# Fitting a nanobody to an acidic face of a YCII-related protein

A surface crowded with carboxylates poses a chemical problem: these groups are comfortable in water, and a binder that covers them must offer replacement partners. This site, on a YCII-related domain-containing protein from Alphaproteobacteria, mixes such groups with exposed backbone and hydrophobic side chains that need a close fit.

Target sequence (possibly one domain of the protein): MTWDGVVREKILPLFIVTMTHPDGDGWGQHVAAHVAFLQRLIVAGKIRVSGPAMGLGKRAGFIIMTVADAEEAGSLIEQDPFAIEGLIDDLTILEWTPMFGSLAGNGD

Starting nanobody, 113 residues: DVQLVESGGGLVQPGGSLRLSCAASESIFRYLAMAWYRQGPGEQRELVAVIYSNGRADYADSVKGRFTISRDNAKNMVYLLMSNLRPEDTAVYYCNRGRNAPWGQGTQVTVSS

Co-folded model of the target and the binder:
Amino acid sequence: MTWDGVVREKILPLFIVTMTHPDGDGWGQHVAAHVAFLQRLIVAGKIRVSGPAMGLGKRAGFIIMTVADAEEAGSLIEQDPFAIEGLIDDLTILEWTPMFGSLAGNGD
Amino acid sequence: DVQLVESGGGLVQPGGSLRLSCAASESIFRYLAMAWYRQGPGEQRELVAVIYSNGRADYADSVKGRFTISRDNAKNMVYLLMSNLRPEDTAVYYCNRGRNAPWGQGTQVTVSS
């Protein structure tokens, strides 16, 4: 419900988040906690989809977030066990508008 | 492949002040918490202060009210202002985003009368 009494659906933008992880034992030591973090955000409606990404020559993740802006995306990623442990080497956060294809939300 | 450079350490008398600086080469740090750690002789590194991306800070009990952590995202800098220094603050100070990230060389702080 809005201030003026009109019910409006909130439409949040999508954000592509990519991260990479260093080689070594740290990933395996913390991946279970990382998965639990992702699942909590999925239940909260903040992550639409997440999975490993291949082809970068190191462990990587790809996450689609439904959040208000890049700063909210960053503040949530800051709580990731991988972030807390210093196991994120590279991180990108990019606002994304899916316009074409079967994954676009254009019929909603 | 050094991403963090600590500086600003030195010899200071008890009750004195120092400002430590941490230069980061990657803009990723504006999205992630940054922290100062210290390691005294024969001791493990311990967390001193954390600054979150939203500017909120947390401190170890031993430094509360004496140390202030801050960040300048435009310059990719993190700072630690240390006031009312005590001999037990003597340590090598390091900045980092977490224990598993590469460590810099640190900066020595020595508090001696």

Numbering runs sequentially along each chain and follows no antibody scheme. All structures and outcomes here are computed, and none has been checked by experiment.

At the start, the binder's CDR1 lies against a target strand carrying D90, L91 and I93. CDR1 and CDR2 meet at the target's helical E78, while CDR3 follows the target from E85 to D89. Each variant is made from, and compared with, the best design so far, called the template.

## I28R

I28R leaves predicted affinity about where it was. In CDR1, isoleucine packs against the target's D90 and L91, whereas arginine only grazes them and forms no salt bridge. New contacts elsewhere, including a salt bridge from binder R99 to target E85, may offset the lost packing. The template is unchanged.

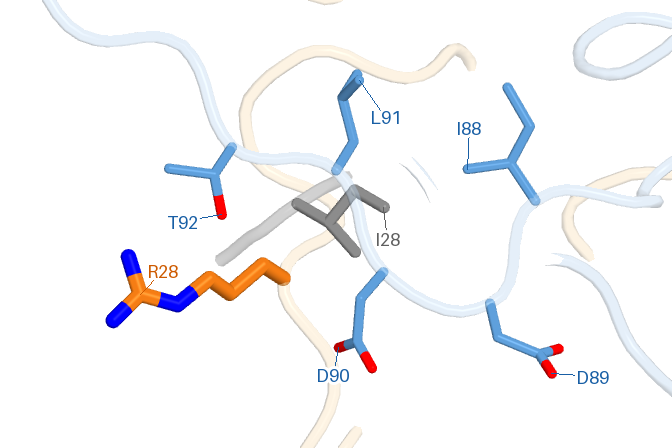
I28R beside target D89, D90 and L91, with the old side chain gray, the new one orange and target residues blue. Each close-up shows one of several predicted models, with close polar atoms joined by dashes; a bond that most other predictions lack is treated as absent in the text.

## I28L/R99W

Here I28L/R99W lowers predicted binding sharply, and the model cannot place the binder reliably. Leucine moves the branch point of the side chain resting on target D90 and L91. Tryptophan replaces a CDR3 positive charge that brushes target E85 with a bulky ring. Either swap could be responsible, and neither is kept.

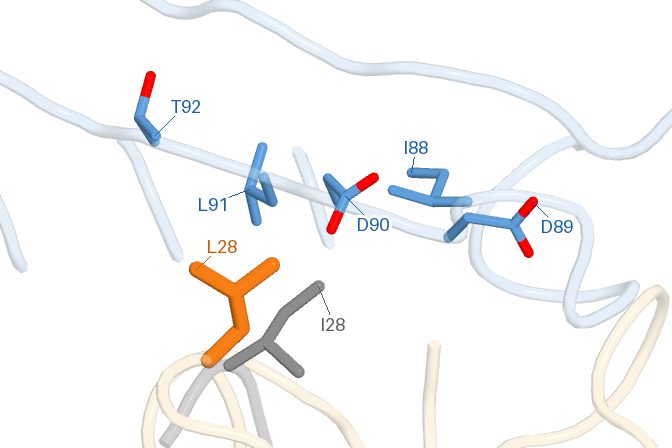
I28L laid onto the template's pose, near target D89, D90 and L91.

## Y52K/N54R

For Y52K/N54R, predicted binding is higher. In CDR2, lysine packs against target E78 as tyrosine did. N54 had no stable contact, but arginine reaches far enough to hydrogen-bond to the backbone of target E71. Added positive charge plausibly suits this acidic helix, although neither residue forms a salt bridge and their contributions cannot be separated. This variant becomes the template.

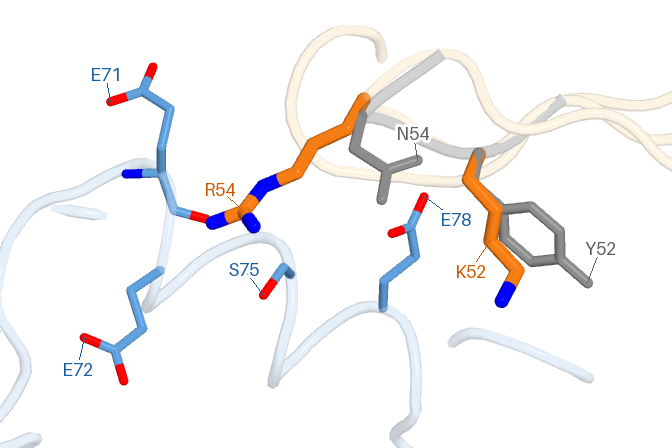
Y52K and N54R with target E71, E72, S75 and E78.

## L32N/G98N

L32N/G98N greatly weakens predicted affinity, leaving no dependable pose. Binder L32 lightly touches target E78, A83 and L91, and binder G98 skims I84 through G86. Such faint contacts do little to explain the loss, though removing a hydrophobe or a flexible glycine could reshape either loop. Both swaps are dropped.

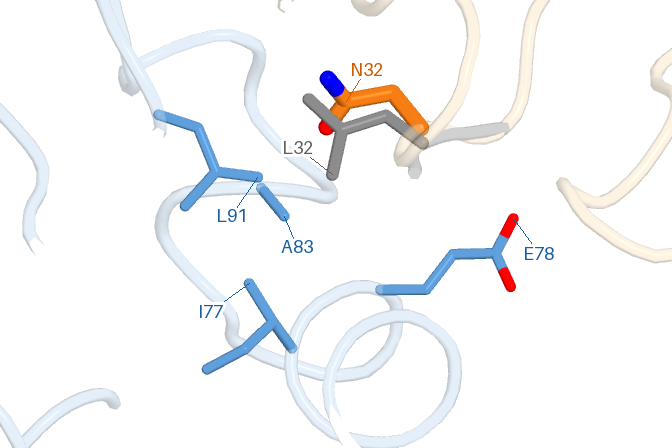
L32N laid onto the template's pose, near target E78, A83 and L91.

## S27T/A101N

Here S27T/A101N cuts modelled binding steeply, and no convincing complex emerges. Binder S27 has no regular target contact. A101, in CDR3, packs on the target's loop residue G86 and shares a backbone hydrogen bond with it. Asparagine may crowd this close approach, though threonine could also disturb CDR1. The template stays.

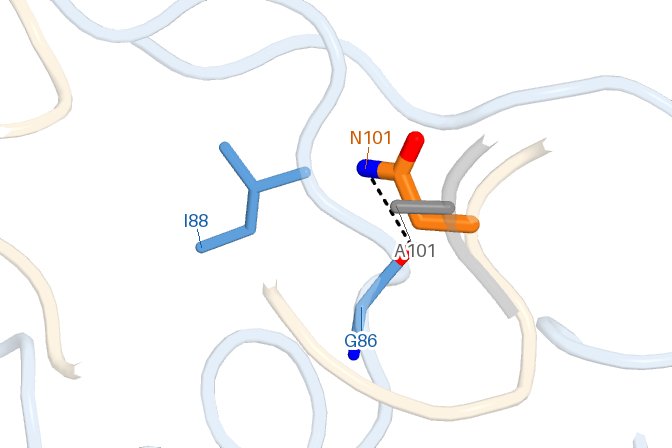
A101N beside target G86 and I88.

## R54E/N100I

For R54E/N100I, predicted binding is far lower, with placement uncertain. Glutamate gives up the binder's hydrogen bond to the target E71 backbone and brings negative charge to an acidic helix. Binder N100 packs on target E85 and L87 and hydrogen-bonds to E85 through both backbone and side chain, but isoleucine's side chain cannot donate such bonds. Both swaps look costly, and neither is retained.

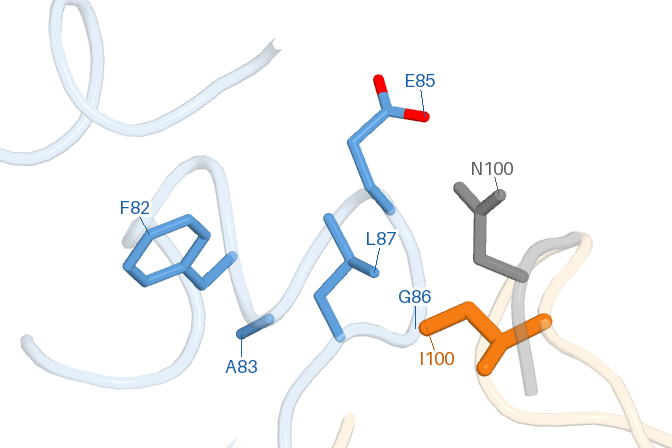
N100I laid onto the template's pose, near target E85, G86 and L87.

## S27E/R99S

S27E/R99S brings a large drop in expected affinity, and the model settles on no clear pose. In this template, binder R99 forms a salt bridge with target E85, which serine cannot replace. Position 27 makes no lasting contact, but glutamate there also makes the binder more negative. Either change could weaken attraction to the site, and both are discarded.

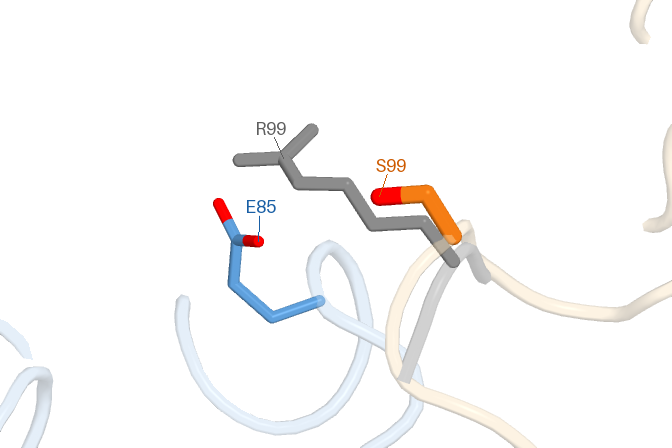
R99S laid onto the template's pose, beside target E85.

## A101L

Here A101L alone lowers predicted binding drastically, with no trustworthy pose. Alanine's methyl group lets the binder's backbone lie against target G86 and hydrogen-bond to it. Leucine is more hydrophobic but probably too large for that spacing, a reading that also fits the earlier asparagine variant. A101 stays.

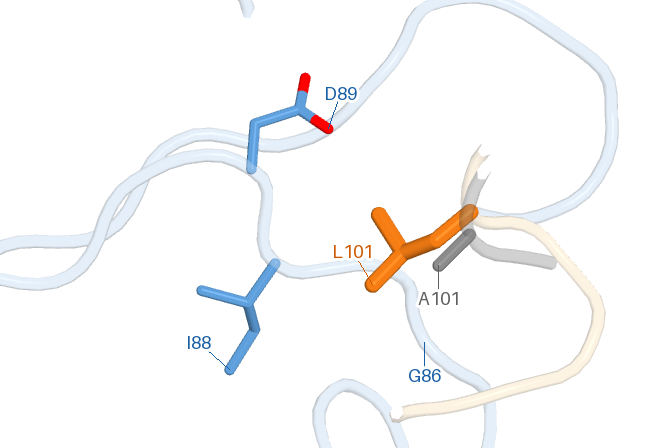
A101L beside target G86, I88 and D89.

## Y31H/A101L

For Y31H/A101L, computed binding is much lower, and the complex is poorly defined. Binder Y31 lays its ring on target G74, L91 and I93, and histidine offers a smaller, more polar ring. Since A101L is enough to cause a large loss at the G86 contact, this variant says little about histidine. Neither swap is kept.

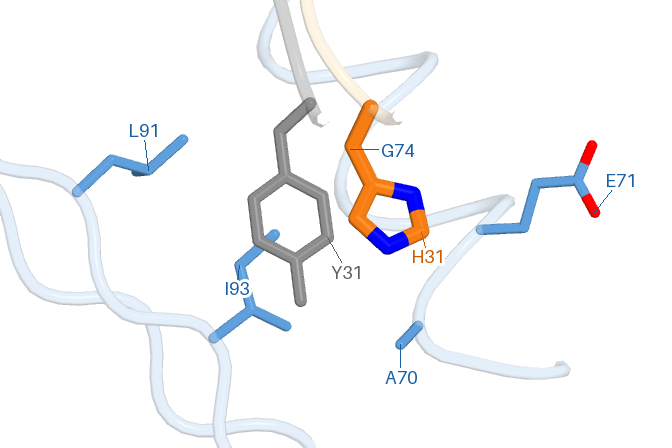
Y31H near target A70, G74, L91 and I93.

## A33K/A101N

A33K/A101N strongly weakens predicted affinity and yields no credible pose. Binder A33 packs against target E78 and hydrogen-bonds to it through the backbone. Lysine has a complementary charge but may lack room so close in. With asparagine again replacing the alanine next to target G86, the cause is ambiguous. The template is unchanged.

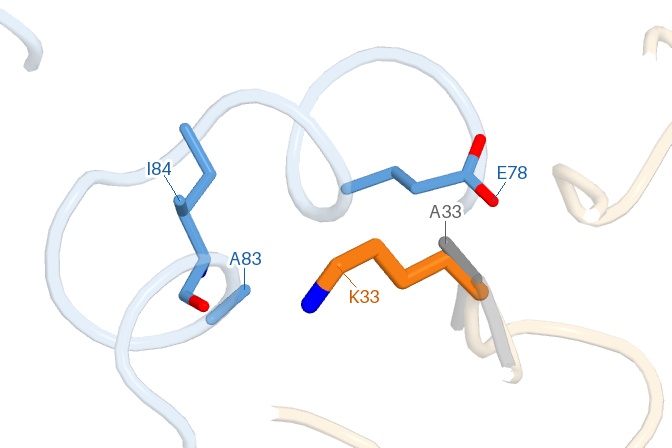
A33K laid onto the template's pose, near target E78, A83 and I84.

## S53R/R97Q

Here S53R/R97Q lowers modelled binding severely, leaving the binder without a firm placement. Binder S53 holds target E78 with backbone and side-chain hydrogen bonds, a short-range arrangement that arginine is unlikely to copy. Binder R97 forms a salt bridge with target D89 and a hydrogen bond to the I88 backbone, and glutamine lacks its charge and reach. The pair is dropped.

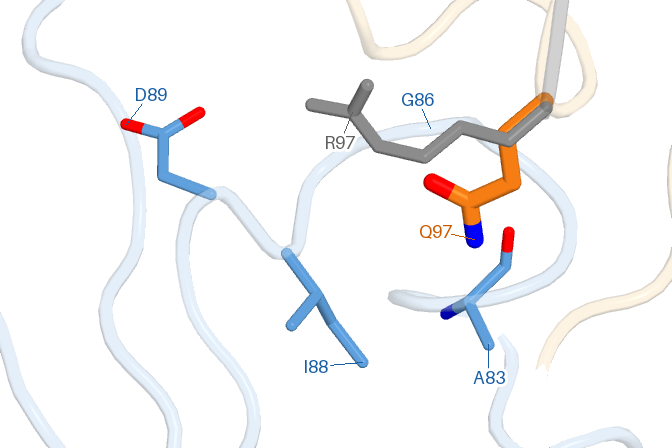
R97Q laid onto the template's pose, near target G86, I88 and D89.

## I28M

For I28M, predicted binding is higher. In this template isoleucine packs only on target D90, while methionine spreads across D89, D90 and L91. Binder A33 loses its packing on target E78, yet the balance is favorable. A flexible, uncharged chain seems to follow the strand better than branched isoleucine or charged arginine. This variant becomes the template.

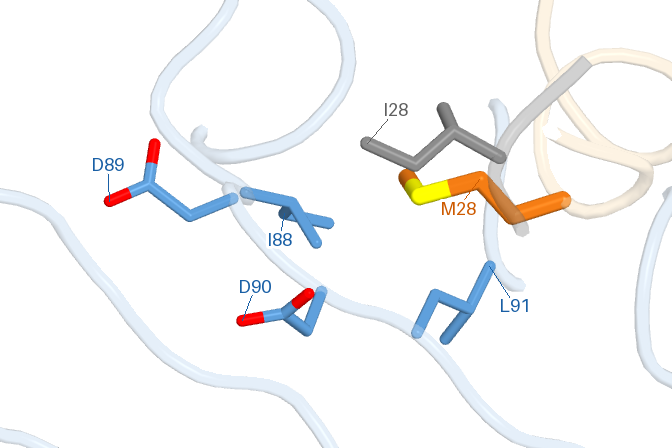
I28M against target D89, D90 and L91.

## L32Y/R54N

L32Y/R54N markedly weakens expected affinity, and no reliable pose is found. Binder L32 now packs on target L91, where tyrosine may be too bulky. Returning position 54 to asparagine removes the arginine that reaches the target's E71 backbone and S75. The starting design tolerated N54, which casts some suspicion on tyrosine, but the background differs. Both swaps are discarded.

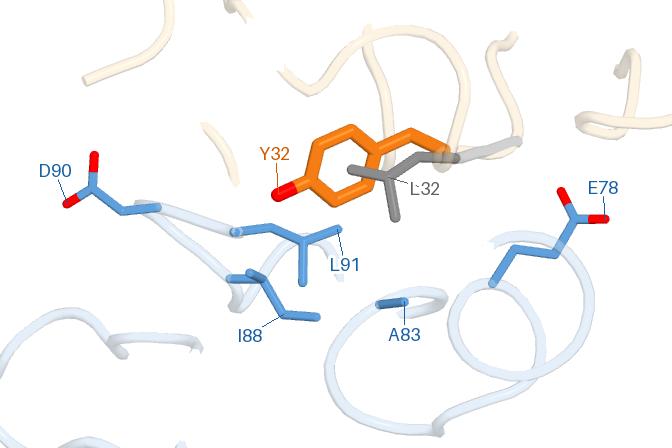
L32Y laid onto the template's pose, near target E78, I88 and L91.

## S53R/R97L

Here S53R/R97L reduces predicted binding heavily, with the pose unresolved. Leucine's side chain can make neither of binder R97's polar links to target I88 and D89, and arginine again displaces the serine holding target E78. Both R97 replacements come with S53R, so the cost at each position remains unknown. The template stays.

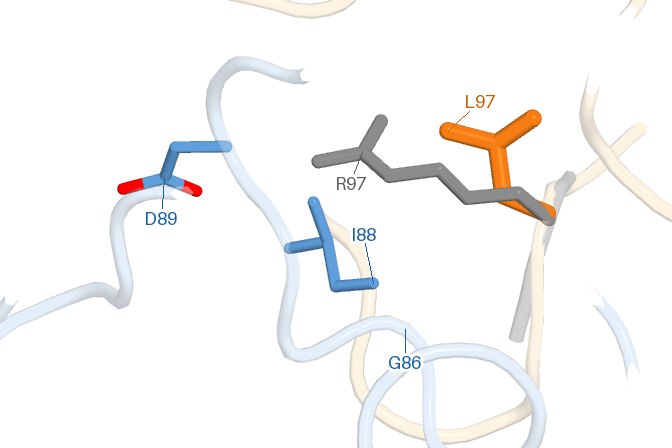
R97L laid onto the template's pose, near target G86, I88 and D89.

## Y31Q

For Y31Q, computed binding is far lower, and the binder has no well-supported pose. Tyrosine covers a nonpolar patch between the target's helix (A70 and G74) and strand (L91 and I93). Glutamine is polar and lacks a broad, flat face. As the only swap, it suggests that this patch needs hydrophobic cover. It is not kept.

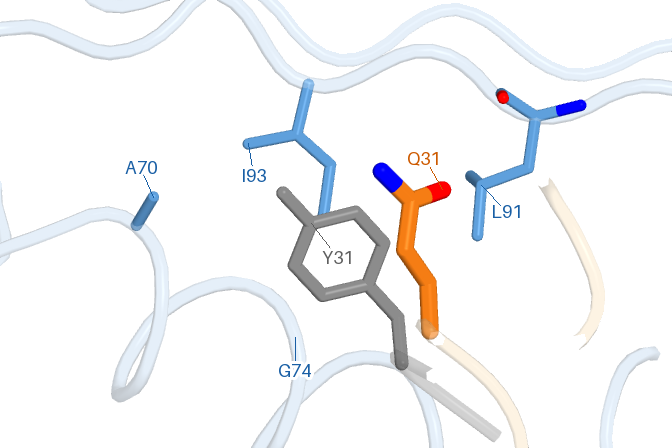
Y31Q near target A70, G74, L91 and I93.

## Y31F/N100R

Y31F/N100R improves predicted affinity. Phenylalanine keeps tyrosine's packing on target A70, G74, L91 and I93, so the hydroxyl appears dispensable. At binder position 100, arginine preserves the backbone hydrogen bond to target E85 and the packing on E85 and L87, while trading asparagine's other hydrogen bonds for salt bridges to E85 and D25. It also packs on target G26 and hydrogen-bonds to Q29.

Reaching this additional helix is a plausible source of the gain, but neither swap is tested alone. Both enter the template.

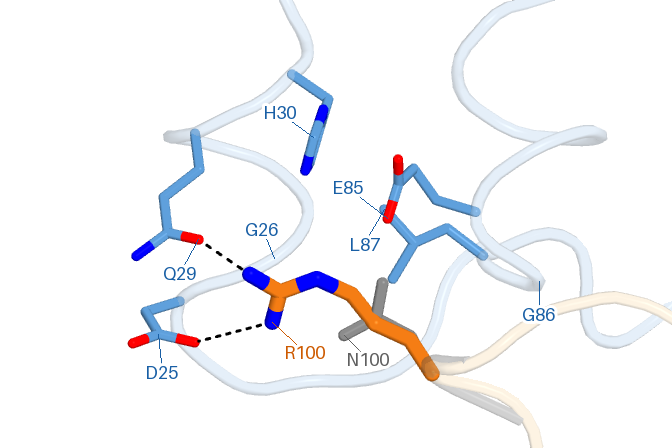
N100R among target D25, G26, Q29, E85 and L87.

## R100K

Here R100K lowers predicted binding sharply, and the model loses a dependable pose. Lysine keeps the positive charge, so charge alone is not enough. Arginine's flat guanidinium group donates hydrogen bonds in several directions, which probably lets it join target D25, Q29 and E85 as lysine's compact tip cannot. R100 stays.

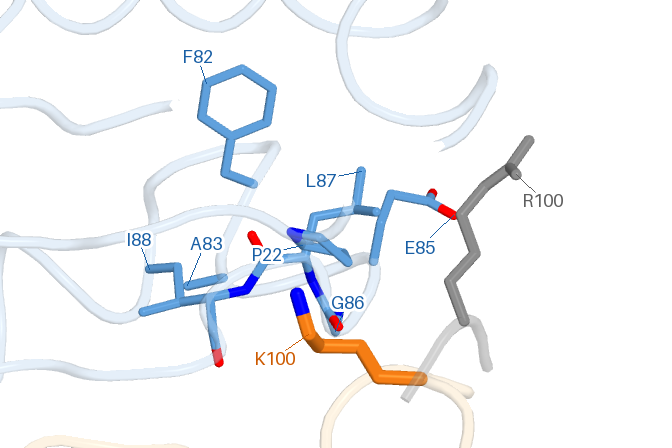
R100K laid onto the template's pose, near target E85, G86 and L87.

## G98V/R100K

For G98V/R100K, predicted binding is much lower, and the binder adopts a different pose. Binder G98 skimmed target I84 through G86, whereas valine grazes D89. Lysine leaves the D25 and E85 site for a salt bridge with target D90, uncomfortably near the target's positively charged K58. R100K already causes a large loss alone, so valine's effect is unclear. Neither swap is kept.

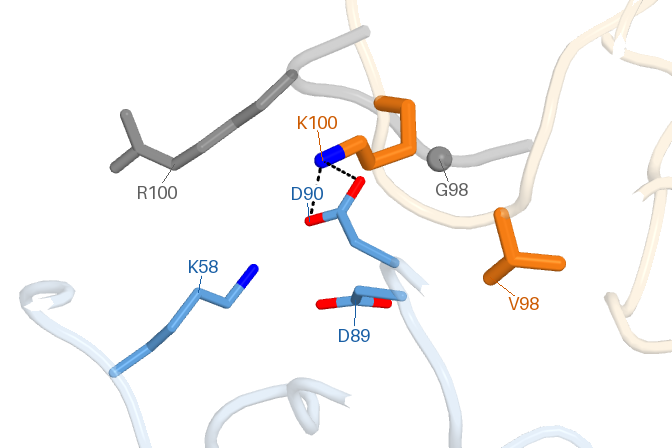
G98V/R100K near target K58, D89 and D90, with the old binder laid onto the new pose.

## The final design

The best design overall carries I28M/Y31F/Y52K/N54R/N100R. It is predicted to bind far better than the starting nanobody, though confidence in its modelled interface is only moderate.

Final sequence: DVQLVESGGGLVQPGGSLRLSCAASESMFRFLAMAWYRQGPGEQRELVAVIKSRGRADYADSVKGRFTISRDNAKNMVYLLMSNLRPEDTAVYYCNRGRRAPWGQGTQVTVSS

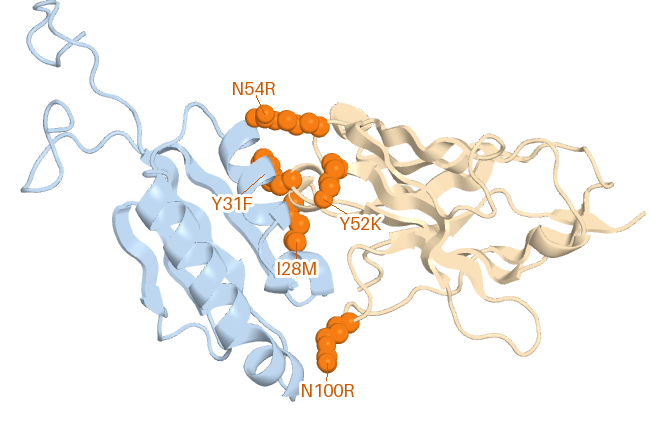
The final complex, with the target pale blue, the binder pale orange and side chains that differ from the start as orange spheres.

## What this target wants from a binder

The predictions favor nonpolar cover from CDR1: an aromatic ring at binder position 31 over target A70, G74, L91 and I93, and flexible methionine at 28 along D89 to L91. Leucine at 32 adds packing on L91, though it is never varied alone.

They also favor positive charge with suitable geometry. The clearest case is arginine at binder position 100, spanning target D25 and E85. Binder R97 pairs with target D89, and R99 holds E85 through its backbone in the final model. K52 and R54 are supported as a pair, packing on target E78 and S75 respectively.

Where the chains approach closely, the models favor small residues: alanine at binder position 101 against target G86 and, less certainly, A33 and S53 as hydrogen-bond partners for target E78.

The predictions argue most directly against bulk at 101, a polar amide at 31 and lysine in place of arginine at 100. Added negative charge also looks unpromising, although it appears only in paired swaps, and the binder's own E26 still sits close to the like charge of target D90.